# Fitting a nanobody to the helices and strand of YgiN

How does a protein grip a surface that mixes greasy side chains with polar groups? Covering hydrocarbon is generally favorable, but a polar group stripped of its water needs a new partner. Our target, the quinol monooxygenase YgiN from Rubritalea, posed this problem where a helical stretch lies beside a strand.

The target sequence was: MHVVATIIAKPESIDLVESELKKFIAPTLKEEGCIAYDLHRDNNNPATFVFYEEWSSKDLLDKHLQSPHLTAGLAAMDGHLESVVVLELTKY

The binder, a nanobody, started as: QLQLVESGGGLVQAGGSLRLSCTASGSTGAMGWFRQGPGKEREFVAYIDSSGGSTYYADSVKGRFTISRDNAKNTLYLQMNSLKSEDTAVYYCAALVIRPNIRLVWGKGTRVTVSS

Residues are numbered sequentially along each chain, without an antibody numbering scheme. All the structures and binding effects here were computed, and none was measured.

## Around the target's Gln66 and Pro68

We began with Y47S/S50T. The binder's Tyr47 had hydrogen-bonded to the backbone of target Gln66 and rested against Ser67, Pro68 and Thr71, while binder Ser50 only grazed Gln66. The pair made a poorer predicted binder than the start, and no reliable pose emerged. Serine may have been too short to stand in for tyrosine, but the two replacements could not be judged separately.

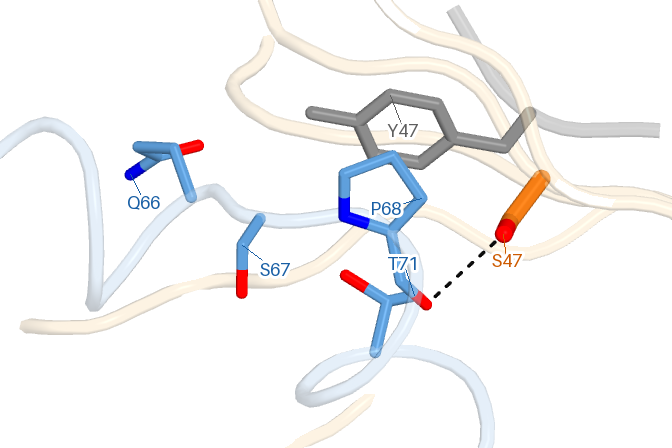
Y47S is shown with the old side chain gray, the new one orange, and target Gln66, Ser67, Pro68 and Thr71 blue. Dashes in these pictures mark polar contacts in a single prediction; some don't hold up in repeat predictions, and the text doesn't count them.

S50Y changed only the serine that brushed target Gln66. This replacement was expected to reduce affinity. The larger ring still hardly reached Gln66, and although binder Tyr47 gained a hydrogen bond to target Thr71, the contacts did not explain the loss.

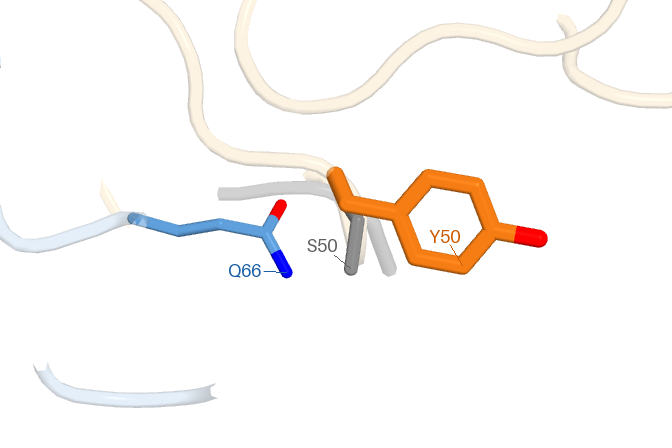
S50Y appears beside target Gln66.

Y47R put arginine in place of the tyrosine lying across target Gln66, Ser67, Pro68 and Thr71. The result was a far poorer predicted binder, which could not be placed with confidence. A positive charge probably suited this uncharged patch badly.

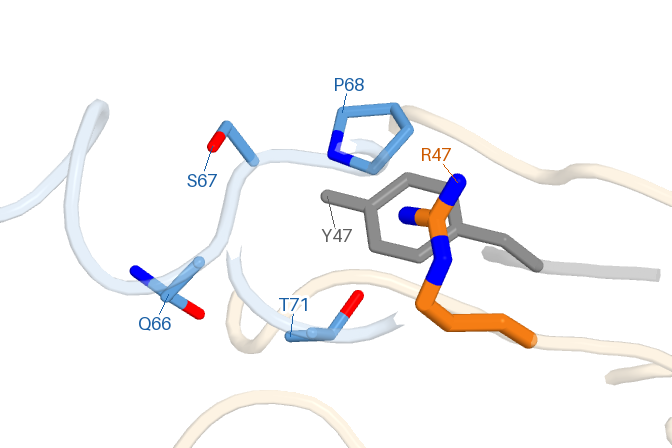
Y47R is drawn with target Gln66, Ser67, Pro68 and Thr71.

## The target's leucines and the neighboring strand

Still on the starting sequence, L104G removed a binder side chain that sat against target Leu74 and Ala75. It was expected to reduce affinity sharply. No dependable pose remained, plausibly because glycine both gave up hydrophobic contact and loosened the binder's long third loop.

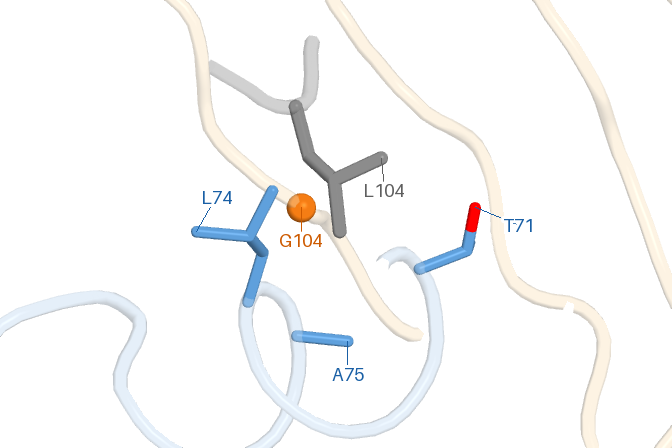
L104G is seen near target Thr71, Leu74 and Ala75.

Nearby in that loop, I102Y replaced an isoleucine that touched target Leu65 and Leu74. This was a better predicted binder, and it became the working design. Tyrosine kept both contacts and reached the target's Leu70, Val84 and Val86 as well. It also hydrogen-bonded to the backbone of Leu65, while its own backbone paired with that of Val84.

Elsewhere, binder Ser50 gained a hydrogen bond to target Gln66, and binder Arg99 and Asn101 bonded to the backbones of target Val86 and Val84, respectively. Binder Ile98 lost its contact with Gln66. The larger ring seemed to bridge helix and strand, settling the loop against both.

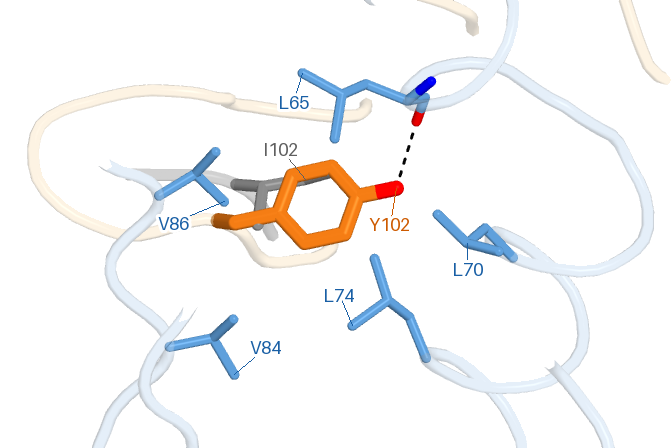
I102Y is shown among target Leu65, Leu70, Leu74, Val84 and Val86.

N101E then altered the binder asparagine that touched target Ser83 and Val84 and bonded to the latter's backbone. Predicted affinity stayed about the same, and the replacement was not kept. Glutamate retained only the Ser83 contact, suggesting that the lost hydrogen bond had contributed little.

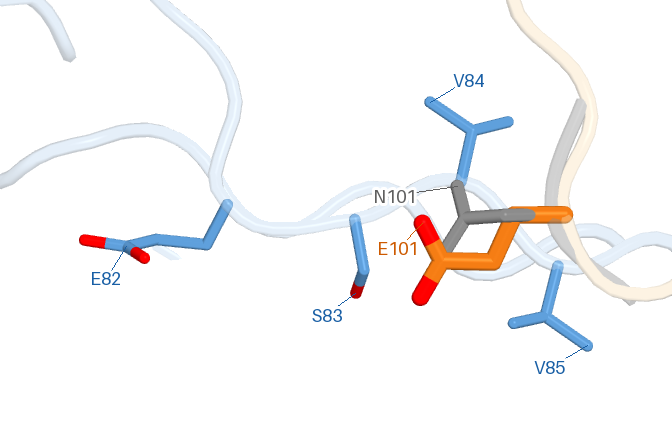
N101E appears alongside target Glu82, Ser83, Val84 and Val85.

With I98G, the binder gave up an isoleucine that leaned on target Leu65. The design was a much poorer predicted binder and had no trustworthy pose. The branched side chain may have supported the loop's shape as well as covering the leucine.

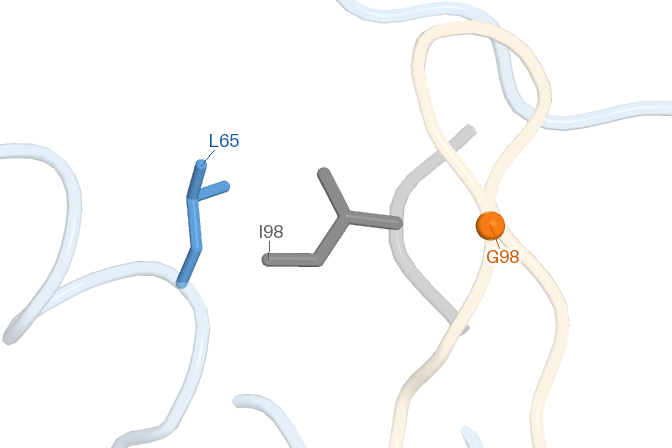
I98G is drawn next to target Leu65.

L96D introduced an acid where the binder's leucine had lain against target Gln66. It was expected to reduce affinity greatly. With no convincing pose to inspect, we could only infer that a carboxylate was costly to remove from water here.

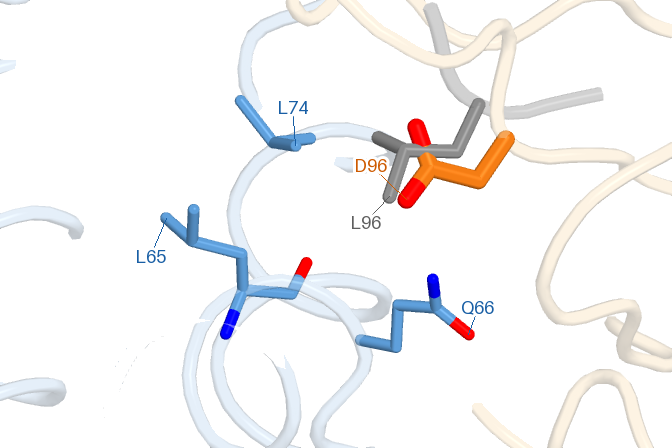
L96D is seen with target Leu65, Gln66 and Leu74.

Y102R exchanged the ring spanning the target's leucines and valines for arginine. This made a far poorer predicted binder, whose placement was uncertain. Arginine had the length, but its charged tip was probably unwelcome among those hydrocarbon side chains.

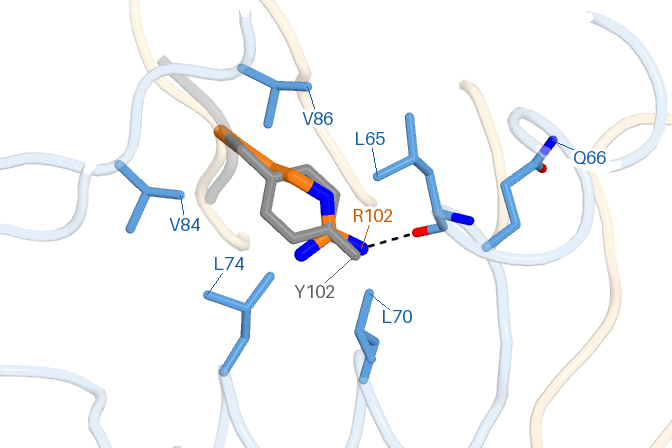
Y102R is shown with target Leu65, Gln66, Leu70, Leu74, Val84 and Val86.

## The strand at the target's Val86 and Glu88

G29D/R99Y changed two binder loops at once. Gly29 had skimmed target Gln66, while Arg99 had formed a salt bridge with target Glu88 and a hydrogen bond to the backbone of Val86. Together the replacements were expected to enhance affinity, and both joined I102Y in the working design.

Binder Asp29 still scarcely met the target. Binder Tyr99 lay against target Val86 and Glu88 and hydrogen-bonded to the latter, while binder Asn101 lost its bond to target Val84. Added packing on the strand might have helped, but neither replacement could take the credit alone.

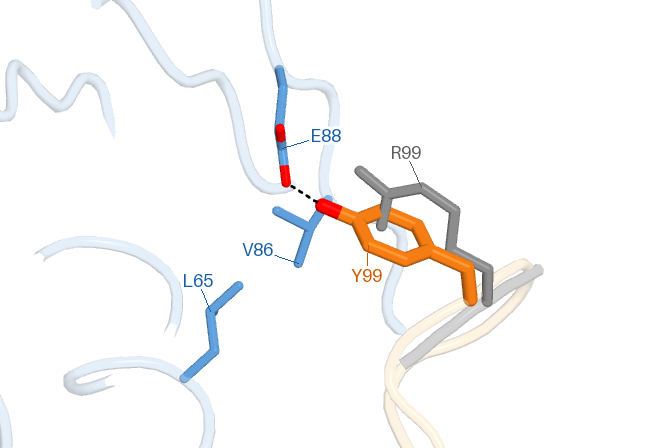
R99Y appears with target Leu65, Val86 and Glu88.

## The target's face from Leu65 to Ala75

L104V shortened the binder leucine that now touched target Thr71, Leu74 and Ala75. It was expected to reduce affinity substantially. Valine reached only Leu74, and the binder's Phe34 and Trp106 lost contact with target Ala75 and Asp78, respectively. Taken with the glycine result, this suggested that leucine's reach mattered along with its greasiness.

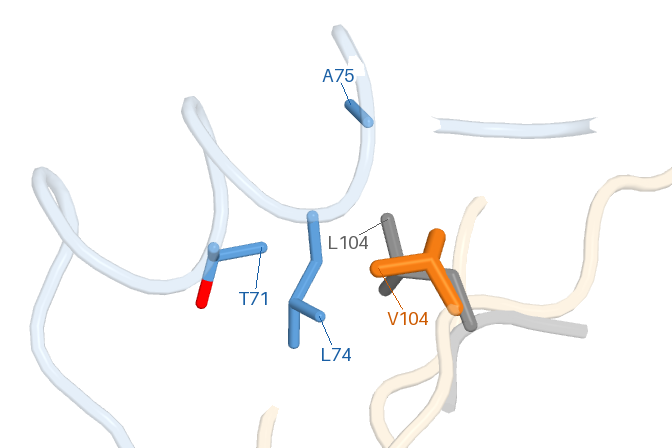
L104V is drawn beside target Thr71, Leu74 and Ala75.

L96Q placed a neutral amide where the binder's leucine met target Gln66. A far poorer predicted binder resulted. Yet glutamine kept that contact and added hydrogen bonds to target Thr71 and the backbone of Leu65. Those bonds may not have repaid the cost of dehydrating the amide, a reading that also fitted the aspartate tried here.

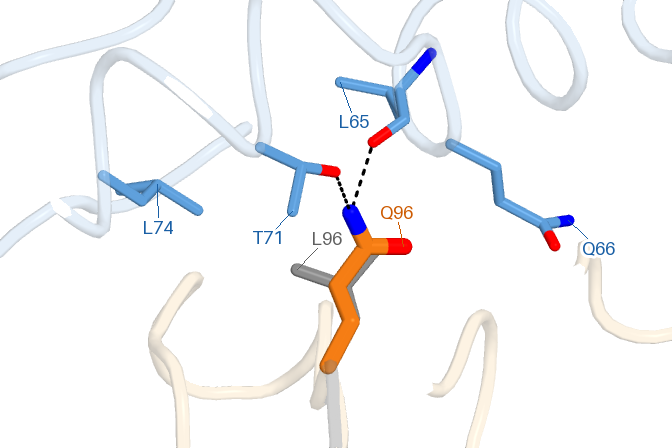
L96Q is seen among target Leu65, Gln66, Thr71 and Leu74.

Y102N put a small polar residue in place of the tyrosine that linked the target's helical leucines to Val84 and Val86. This was expected to reduce affinity by a wide margin. Asparagine made only glancing contact with the leucines, and both hydrogen bonds disappeared. Binder Tyr99 left target Val86 and bonded to target Lys58 and Asp62, while binder Ile98 regained target Gln66. Apparently these shifts could not make up for the missing ring.

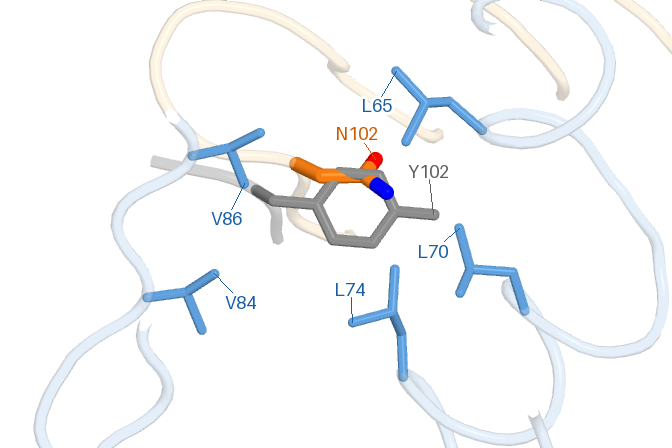
Y102N is shown with target Leu65, Leu70, Leu74, Val84 and Val86.

Y102F removed just the hydroxyl from the same tyrosine, which had bonded to the backbone of target Leu65. The design was a poorer predicted binder, though the loss was smaller than with asparagine. Phenylalanine preserved the packing and the backbone pairing with target Val84, losing only the Leu65 bond. Ring and hydroxyl therefore both seemed to contribute.

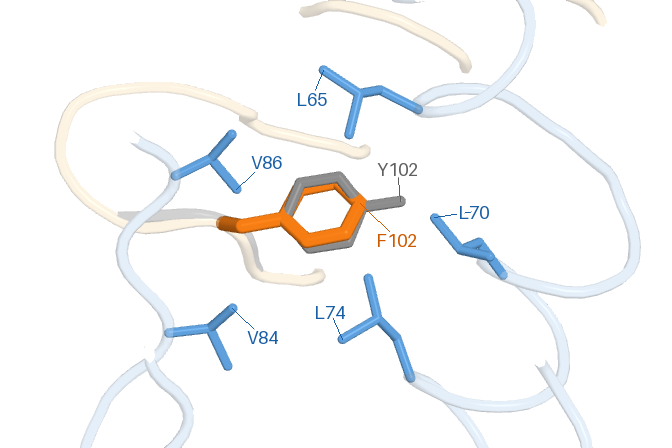
Y102F appears amid target Leu65, Leu70, Leu74, Val84 and Val86.

## The target's polar groups at Gln66, Thr71 and Glu88

Y47Q took us back to the binder's framework. In the working design, Tyr47 touched target Gln66, Pro68 and Thr71, hydrogen-bonding to Thr71 and the Gln66 backbone. The replacement was expected to enhance affinity and was carried forward. Glutamine kept both hydrogen bonds while packing only against Thr71, which binder Leu96 now touched too. A slimmer, neutral side chain with enough reach may have let the surfaces settle closer, where serine was short and arginine charged.

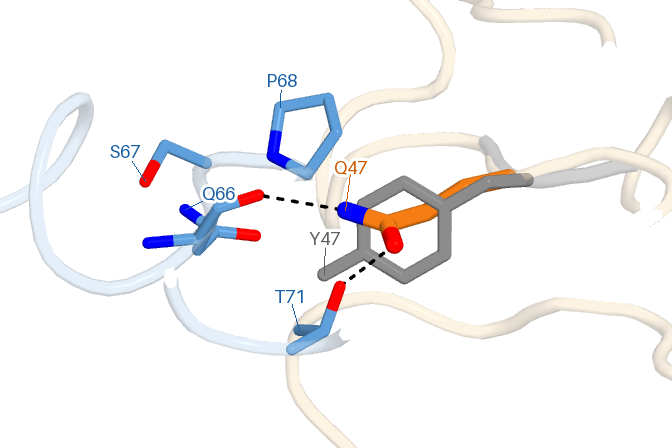
Y47Q is drawn with target Gln66, Ser67, Pro68 and Thr71.

Y99K swapped in lysine for the binder ring that rested on target Val86 and bonded to Glu88. Expected affinity was essentially unchanged, so the working design kept tyrosine. Despite its opposite charge, lysine hardly contacted Glu88. The tyrosine's contacts thus looked dispensable, another reason for caution in assigning the earlier gain to R99Y.

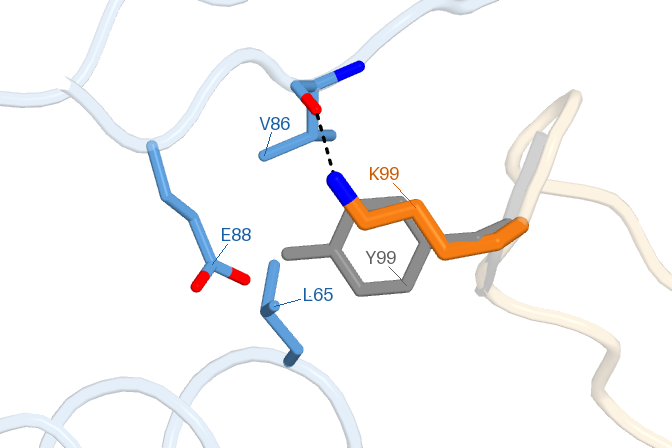
Y99K is seen near target Leu65, Val86 and Glu88.

L96Q was then tried with Gln47 in place, where binder Leu96 touched both Gln66 and Thr71 of the target. It gave a poorer predicted binder. Glutamine again bonded to target Thr71 and the Leu65 backbone, but no longer packed against Gln66. Binder Phe34 gained contact with Thr71, and binder Asn101 touched target Ser83 and bonded to the Val84 backbone. In both backgrounds, extra hydrogen bonds seemed an inadequate trade for a nonpolar side chain.

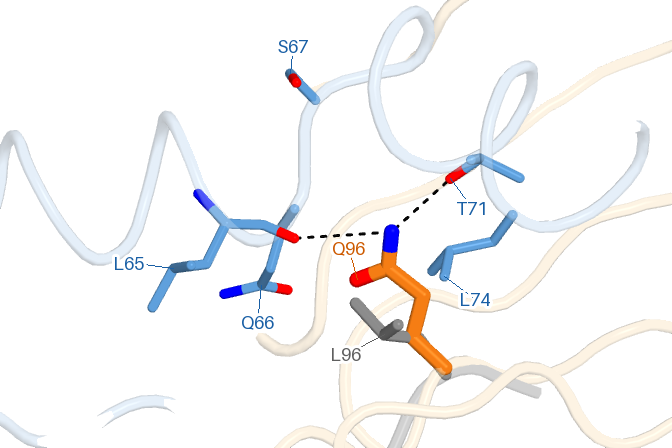
L96Q is shown with target Leu65, Gln66, Ser67, Thr71 and Leu74.

## The interface as a whole

The best design carried G29D/Y47Q/R99Y/I102Y. It was a far better predicted binder than the start, and its interface was modelled with confidence.

Its sequence was: QLQLVESGGGLVQAGGSLRLSCTASGSTDAMGWFRQGPGKEREFVAQIDSSGGSTYYADSVKGRFTISRDNAKNTLYLQMNSLKSEDTAVYYCAALVIYPNYRLVWGKGTRVTVSS

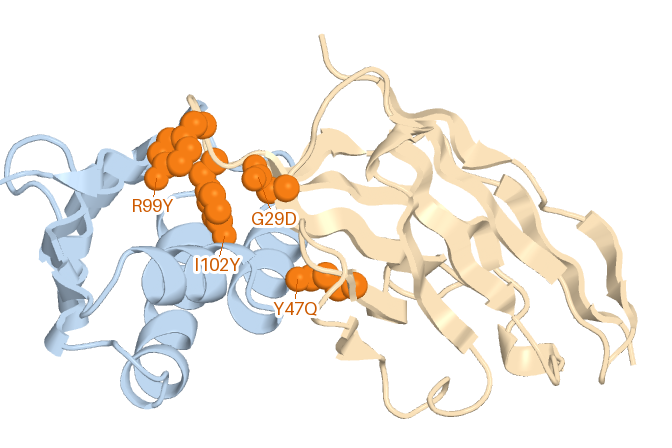
The whole complex is shown with the target pale blue, the binder pale orange, and the side chains that differ from the start as orange spheres.

So what did this target want? The predictions favored a largely hydrophobic binder loop, with tyrosine at position 102 packing between the target's leucines and valines and bonding to its backbone. Around it they favored the binder's Leu96, Ile98 and Leu104. At binder position 47 they preferred neutral glutamine, able to bond to target Thr71 and the Gln66 backbone.

Binder positions 99 and 101 appeared more tolerant, and the contribution of Asp29 remained unresolved. The binder's Phe34, Tyr56 and Trp106 added packing, and its Arg42 formed a salt bridge with target Asp78, but none of these was varied.

The predictions argued against shrinking binder residues 98, 102 or 104, placing arginine at 47 or 102, adding a bulky ring at 50, or making 96 polar, even when that added hydrogen bonds.